# Side-chain replacements in a minibinder against a DUF4399 protein

The target is a DUF4399 domain-containing protein from Betaproteobacteria, and the sequence used may be just one domain of it.

Target sequence: MKLPLPVLRYLIIPFFVQTLSIARADDHDAHSLPAISAEPAAQLFVDAPLPGPLAKGLVVVPFRTEHAKIVPVYGEAATHVVPRISHLHITLDHASWHWLQTNDEPIVIQGLSHGPHQLMVELADANHHQLAMQTVGFAIP

The starting design is an 86-residue minibinder: MRFKFKFNFKDYESEIEFERKDKDFFQFQFMFPLDGGQPVQIQIRFEDGKVEVEVDGADDVDIIVDGNKVKIKIDDDNEVEVELNQ

Co-folded model of the target and the binder:
Amino acid sequence: MKLPLPVLRYLIIPFFVQTLSIARADDHDAHSLPAISAEPAAQLFVDAPLPGPLAKGLVVVPFRTEHAKIVPVYGEAATHVVPRISHLHITLDHASWHWLQTNDEPIVIQGLSHGPHQLMVELADANHHQLAMQTVGFAIP
Amino acid sequence: MRFKFKFNFKDYESEIEFERKDKDFFQFQFMFPLDGGQPVQIQIRFEDGKVEVEVDGADDVDIIVDGNKVKIKIDDDNEVEVELNQ
Repeated sequence: MKLPLPVLRYLIIPFFVQTLSIARADDHDAHSLPAISAEPAAQLFVDAPLPGPLAKGLVVVPFRTEHAKIVPVYGEAATHVVPRISHLHITLDHASWHWLQTNDEPIVIQGLSHGPHQLMVELADANHHQLAMQTVGFAIP
Repeated sequence: MRFKFKFNFKDYESEIEFERKDKDFFQFQFMFPLDGGQPVQIQIRFEDGKVEVEVDGADDVDIIVDGNKVKIKIDDDNEVEVELNQ
């Protein structure tokens, strides 16, 4: 996809499928690096959408993690960094695609149709393996 | 620092304010699902007095930075604006 940007030196390469970042994601085997003492298991806590924004159709979902930092750092080698490096995979309404959340600010979505919706929020390590998962249901008025 | 976001997307108008401090940078991400097409995703990063905006999934994007305001126009009809205040 090409974007007709009038001004920017900013990157315009769409990344809607996890597989676009797969350049070396096929290395899921930890046998190539020595095991170290494990950090505590990563935990994911996802709040219900904030009711004020939701009443106006704006979905704002705070979350937090324990024993995992949300940063845009990837690769099998990065799975050995302490404290653990992670990101979110977010799936809306059981779609066949997901997007990444790579910062610790709330998940923000606007433009959903009226009625019920669901988010599946997965915490993933730097090599895209699932560490934790939560689902959140809500409705757009 | 306070970040006041205003969203005008299709027939939806909304706003939200975040207050954040004690960070080396601030980054926000917004997702706008569209009918039958790829969703629009916006990432905005504030660091060292500079702003970086990345937009995926849109054909026409216009980004205007005016003092403490950043305005992102998408396809003539949709807009995200952020105002930064101490």

The site centers on the target's V108–Q110 strand, which pairs with the binder's third strand through backbone hydrogen bonds. Around it lie the target's hydrophobic L58, V60, L92, W97, W99 and L112, and an acidic loop carrying D104 and E105.

Every structure and effect described here comes from a computer prediction, not from a measurement. Each round modifies the best design so far, called the reference, and is compared with it.

## Round 1: F7E, V55A and D62S

Engineered into the starting design, F7E, V55A and D62S greatly loosen predicted binding. The binder's F7 rests against the target's L58 and Q110, whereas E7 only grazes Q110, and the binder docks differently. Positions 55 and 62 make no lasting contact before or after. Trading a ring for a charge beside leucine is the likely cost, though it isn't tested alone.

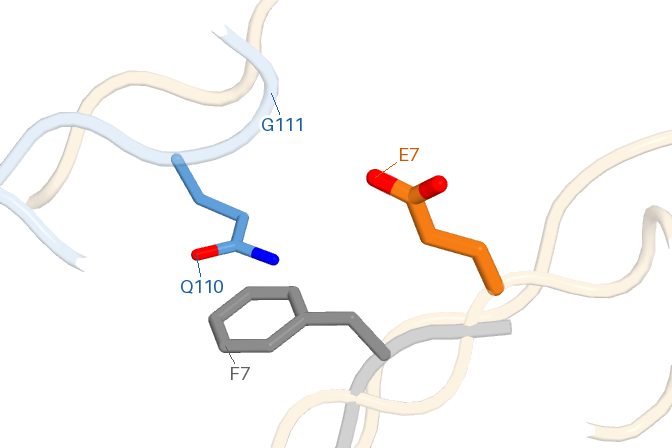
F7E near the target's Q110 and G111, with the old binder overlaid on the new pose (old side chain gray, new one orange, target residues blue). Here and below, any dashes link polar atoms that lie close in one sampled model; the description keeps to bonds found in a majority of the models.

## Round 2: K23N

In terms of predicted binding, K23N is a big step backward from the reference. The binder's loop residue K23 forms salt bridges with the target's D104 and E105. Shorter, neutral asparagine loses touch with the target, which suggests that the acidic loop needs a positive partner with some reach.

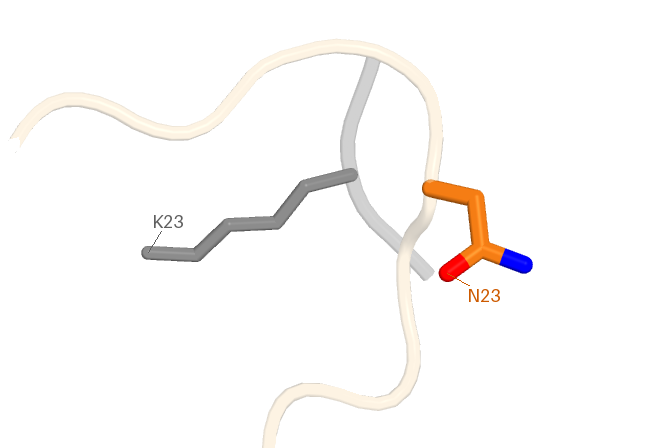
K23N, with the old binder overlaid on the new pose and no target residue near enough to draw.

## Round 3: F9N, I16V and F30W

Here F9N, I16V and F30W sharply lower predicted binding. N9 loses F9's faint contact with the target's Q110, and V16 keeps the target's V60 but exchanges L58 for P53. W30 leaves the target's V108 to hydrogen-bond with Q110, and the binder's F7 loses its contacts. Disrupted hydrophobic packing is a plausible cause, but the replacements can't be separated.

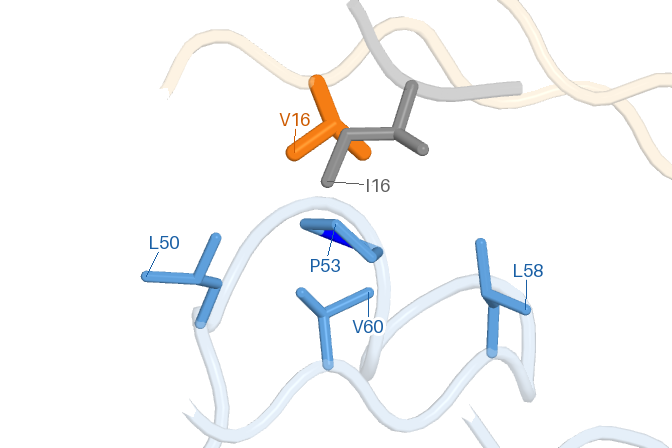
I16V among the target's L50, P53, L58 and V60.

## Round 4: F32M

Built into the reference, F32M preserves predicted binding. The binder's F32 lies against the target's Q110, which methionine hardly reaches. The binder resettles, with its F9 meeting the target's G111 and its Y12 switching to the target's H114. A ring at 32 appears dispensable.

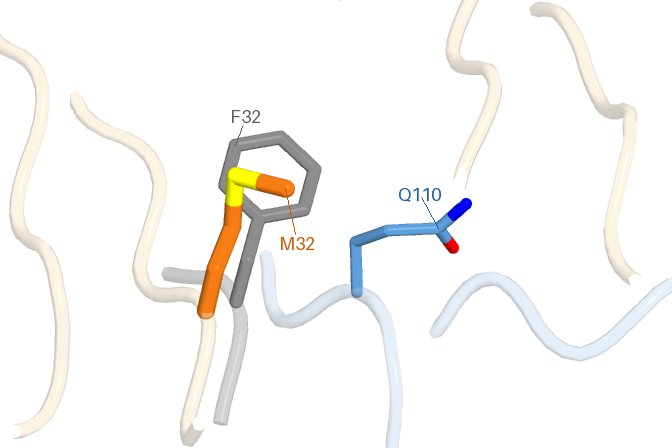
F32M beside the target's Q110.

## Round 5: F9Y, F32V and D56N

For predicted binding, F9Y with F32V and D56N is neither a gain nor a loss. Y9 covers the target's Q110 and G111 more fully than F9 does, while V32 only skims Q110. N56 drops a marginal contact with the target's L3. The changes may offset one another, or each may matter little.

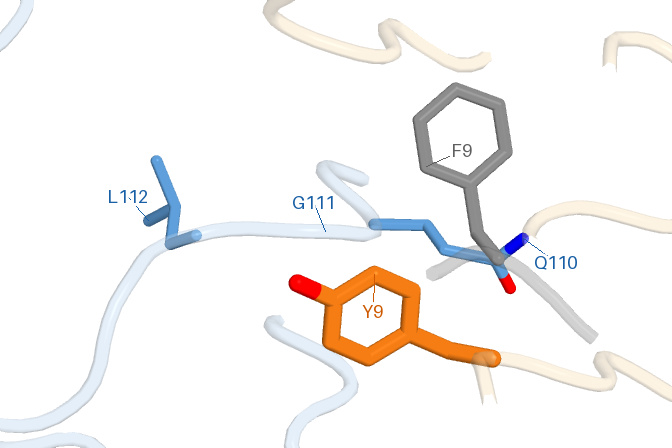
F9Y near the target's Q110, G111 and L112, with the old binder overlaid on the new pose.

## Round 6: F28Q

Here F28Q lowers predicted binding steeply. The binder's F28, on the third strand, leans against the target's E105. Glutamine instead hydrogen-bonds to the backbone of the target's P106, the binder moves, and K23 loses its salt bridges. The new bond seems a poor substitute for the ring's broad surface.

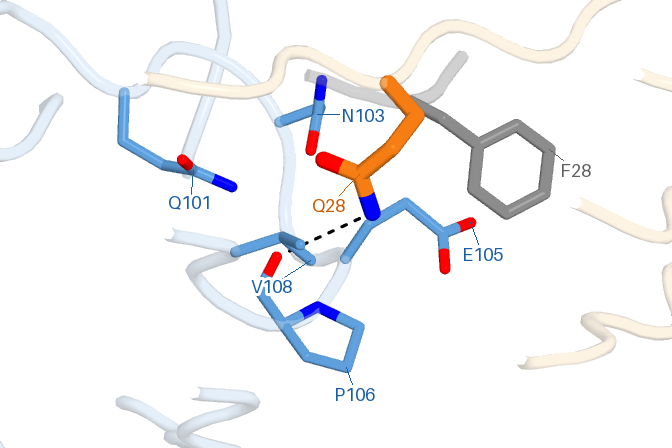
F28Q with the target's Q101, N103, E105, P106 and V108.

## Round 7: M31Q

Introduced into the reference, M31Q tightens predicted binding and is carried forward. Like methionine, Q31 touches the target's W99 and pairs through its backbone with V108 and Q110, but it also reaches I109. Elsewhere, the binder's Q38, P39 and D56 gain contacts with the target's W97, W99 and Y10, respectively. Glutamine has a similar reach to methionine, and the benefit probably comes from a snugger overall fit.

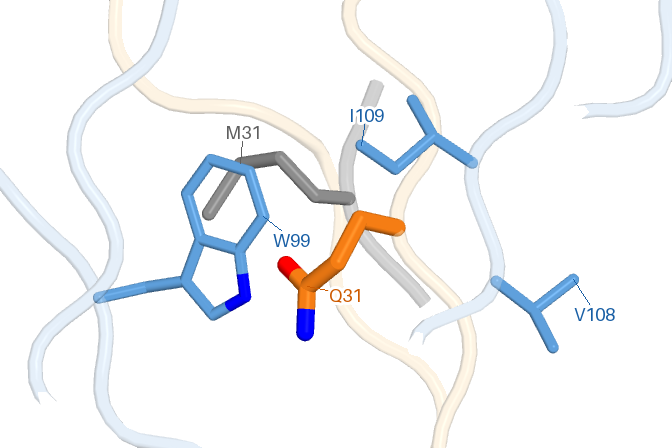
M31Q beside the target's W99, V108 and I109.

## Round 8: F7S, Q27N and Q38L

In predicted binding, F7S with Q27N and Q38L falls far behind the reference. Beforehand, F7 contacts the target's L58 and Q110, Q27 brushes N103 and E105, and Q38 lies against W97. The variant can't be placed reliably, so its contacts are unknown. Losing F7 echoes round 1, but again other replacements come with it.

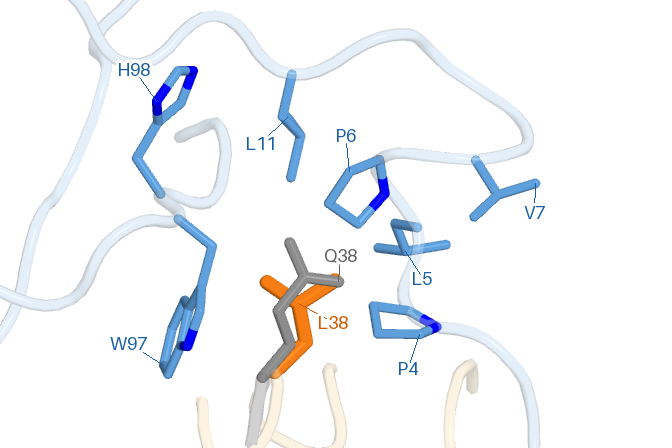
Q38L near the target's P4–V7 stretch, L11, W97 and H98.

## Round 9: F28Q with Q31 in place

Here F28Q lowers predicted binding by a wide margin. This time Q28 stays against the target's E105, as F28 does, and the binder's F26 joins it, while D56 loses the target's Y10. These contacts don't explain so large a drop, though it agrees with round 6.

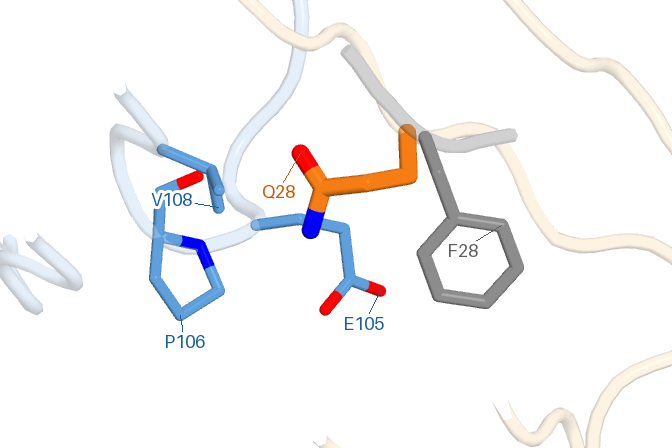
F28Q near the target's E105, P106 and V108, with the old binder overlaid on the new pose.

## Round 10: Y12W, S14D and I16L

Made together on the second strand, Y12W, S14D and I16L severely loosen predicted binding. In the reference, Y12 contacts the target's Q110–L112, S14 touches L58 and hydrogen-bonds to Q110, and I16 covers L58 and V60. No trustworthy arrangement emerges for the variant. A charge beside L58 could be unfavorable, but so could either change in shape.

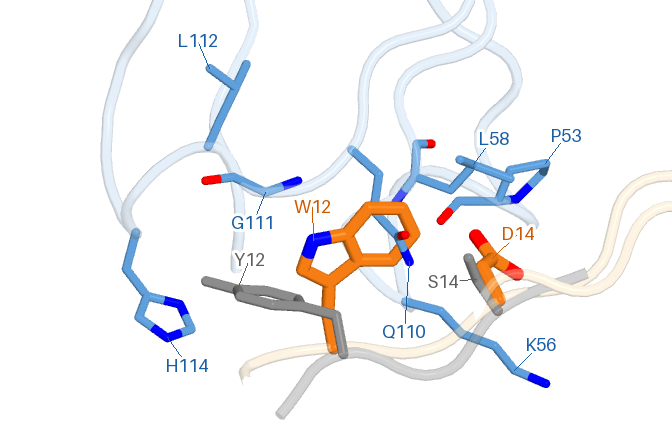
Y12W and S14D near the target's K56, L58 and Q110–L112, with the variant overlaid on the earlier design's pose.

## Round 11: F9T

As for predicted binding, F9T is a major step down from the reference. T9 actually touches the target's Q110 more than F9 does, but the binder repositions, its F28 leaving the target's E105 and its Q31 leaving I109. Since tyrosine is tolerated here, a large ring may help hold the binder in position.

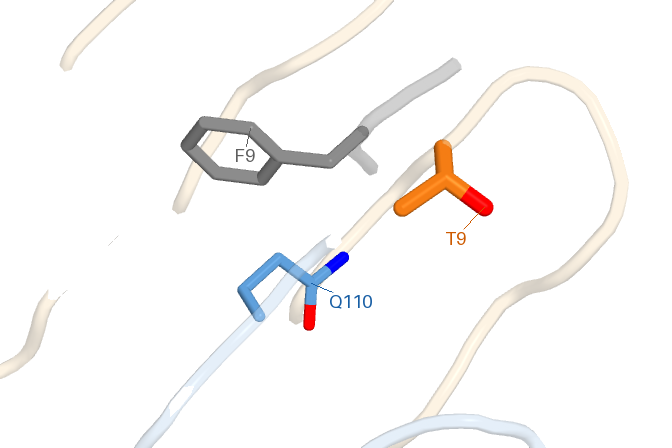
F9T beside the target's Q110, with the old binder overlaid on the new pose.

## Round 12: F18M, F32Y and D56N

Here F18M, F32Y and D56N strongly lower predicted binding. M18 gives up F18's contact with the target's P106 and only grazes E105. Y32 keeps the target's Q110 and adds G111, while N56 loses the hydrogen bond and packing with the target's Y10. Aromatic rings suit proline surfaces, so F18M is a suspect, but D56N also removes more than it does in round 5.

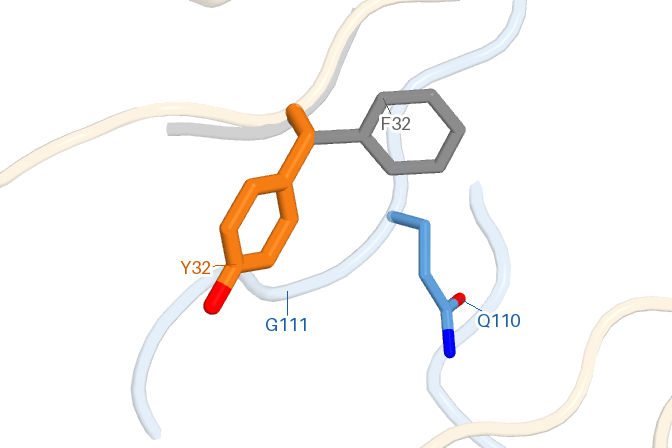
F32Y beside the target's Q110 and G111.

## Round 13: P33F

Engineered into the reference, P33F strengthens predicted binding and is kept. The binder's P33 touches the target's I109 and L112, and phenylalanine extends this to L92, W97, W99 and G111. It also makes a backbone hydrogen bond with the target's Q110, fitting for a residue with the amide hydrogen that proline lacks. Fuller hydrophobic burial and longer strand pairing probably both contribute.

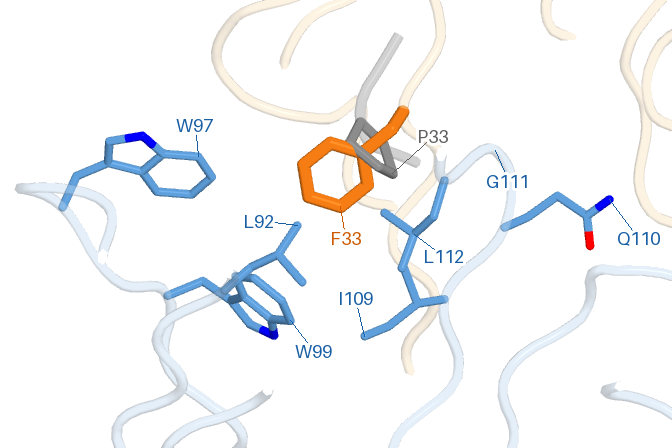
P33F among the target's L92, W97, W99 and I109–L112.

## Round 14: F9W

In terms of predicted binding, F9W is level with the reference. F9 now lies across the target's Q110 and G111, and tryptophan retains only Q110, while the binder's S14 regains a hydrogen bond to Q110. This fits a position that accepts various aromatics without rewarding extra size.

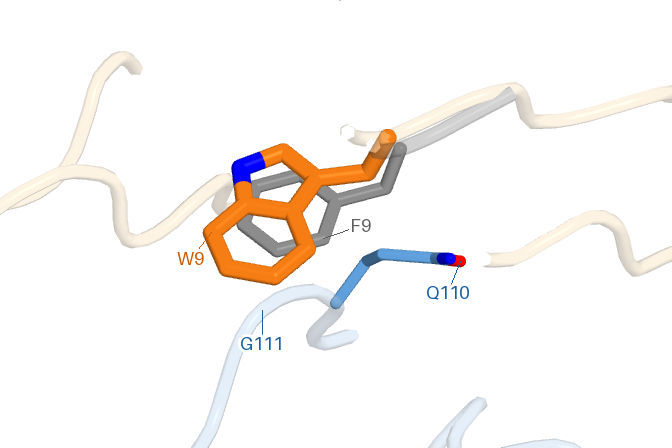
F9W near the target's Q110 and G111, with the old binder overlaid on the new pose.

## Round 15: Y12R, F28Y and P39W

Here Y12R, F28Y and P39W raise predicted binding, and all three enter the reference. Y12 by now only brushes the target's K56, and R12 is similarly loose near K56, G57 and P141. Y28 keeps a ring against the target's E105. W39, on the fourth strand, spans the target's W97 and W99, where proline reaches only W97. That aromatic packing is an appealing explanation, but no variant isolates it.

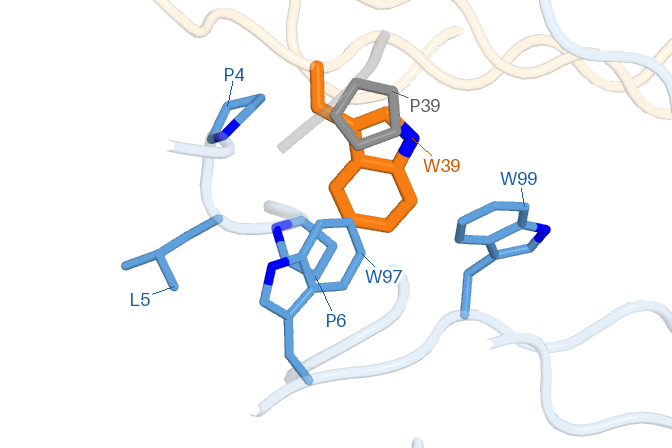
P39W near the target's P4–P6, W97 and W99, with the old binder overlaid on the new pose.

## Round 16: F26Y, Q27I and I44Y

Added to the reference, F26Y, Q27I and I44Y leave predicted binding about the same. Positions 26 and 44 have no persistent target contact either way. I27 settles against the target's N103, which Q27 only skims, and the binder's Q29 gains a hydrogen bond to N103. These additions seem to count for little.

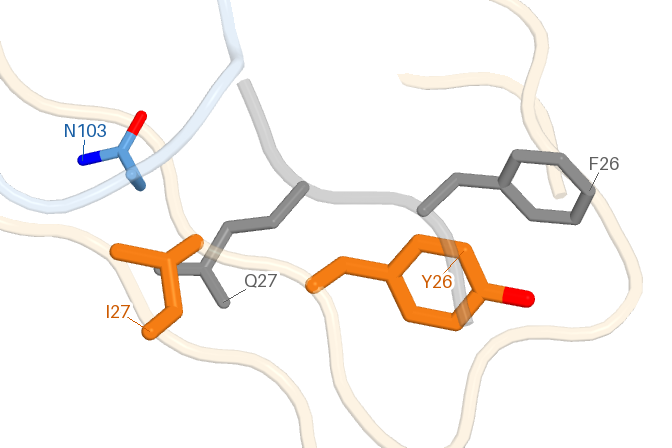
Q27I and F26Y with the target's N103.

## Round 17: Y28Q

For predicted binding, Y28Q is a step backward from the reference. Glutamine still touches the target's E105, as tyrosine does, so the contacts alone don't account for the loss. The drop is milder than in rounds 6 and 9, but again points to a preference for a ring.

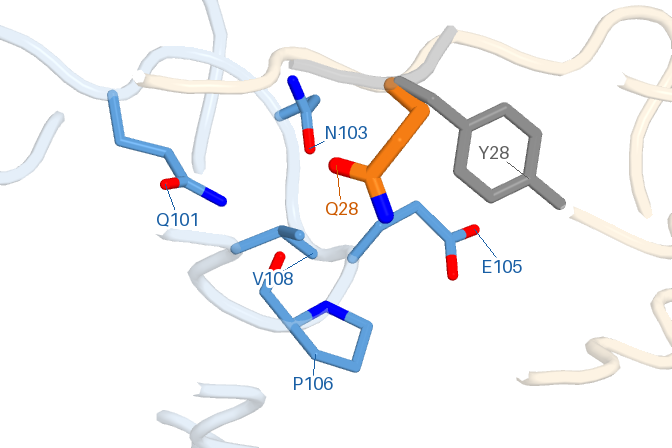
Y28Q with the target's Q101, N103, E105, P106 and V108.

## Round 18: G36D

Here G36D keeps predicted binding steady. Neither glycine nor aspartate in this binder loop engages the target, which presumably explains why the charge is tolerated. The binder's F33 regains contact with the target's G111, to no evident benefit.

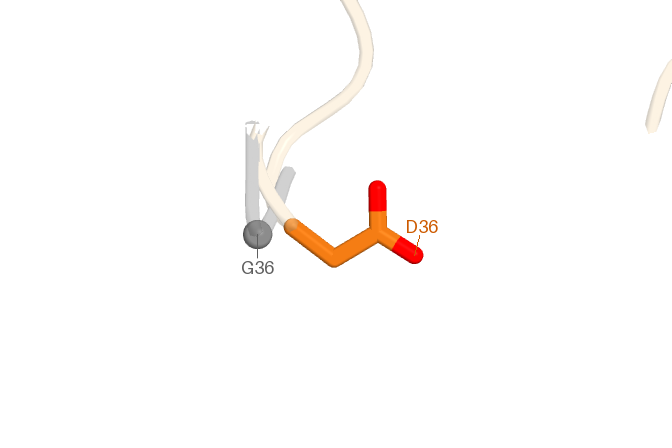
G36D, with no target residue near enough to draw.

## What this target wants from a binder

The best design is the round 15 reference, which carries Y12R, F28Y, M31Q, P33F and P39W and is predicted to bind far better than the start.

Final sequence: MRFKFKFNFKDRESEIEFERKDKDFFQYQFQFFLDGGQWVQIQIRFEDGKVEVEVDGADDVDIIVDGNKVKIKIDDDNEVEVELNQ

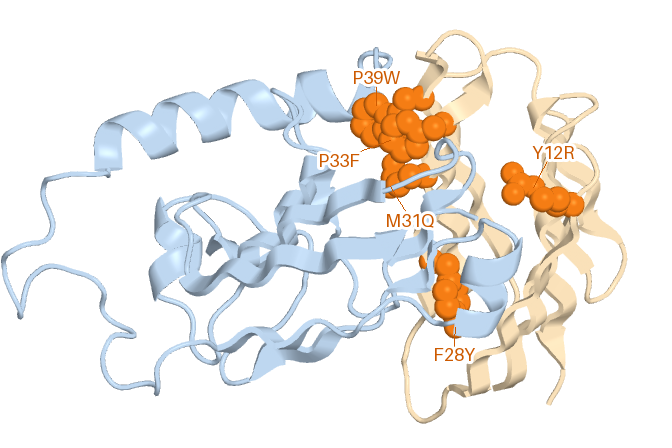
The final complex, with the target pale blue, the binder pale orange and side chains that differ from the start as orange spheres.

The predictions favor a binder strand that pairs with the target's V108–Q110, with glutamine at 31 against W99 and I109, and phenylalanine rather than proline at 33 among L92, W97, I109 and L112. Tryptophan at binder position 39 suits the target's W97 and W99, though its gain is shared with other replacements.

At the target's acidic D104 and E105, they favor lysine at binder position 23 and an aromatic ring at 28, with the untested R20 also pairing with E105. They also favor an aromatic at 9, over the target's Q110 and G111. The binder's F7, I16, F18 and F30 cover the target's L58, V60, P106 and V108 and look worth keeping hydrophobic, although they are only ever replaced in groups.

The clearest things to avoid are asparagine at 23, glutamine at 28 and threonine at 9. Binder positions 26, 36 and 44 appear more forgiving, as does 32 with methionine or valine.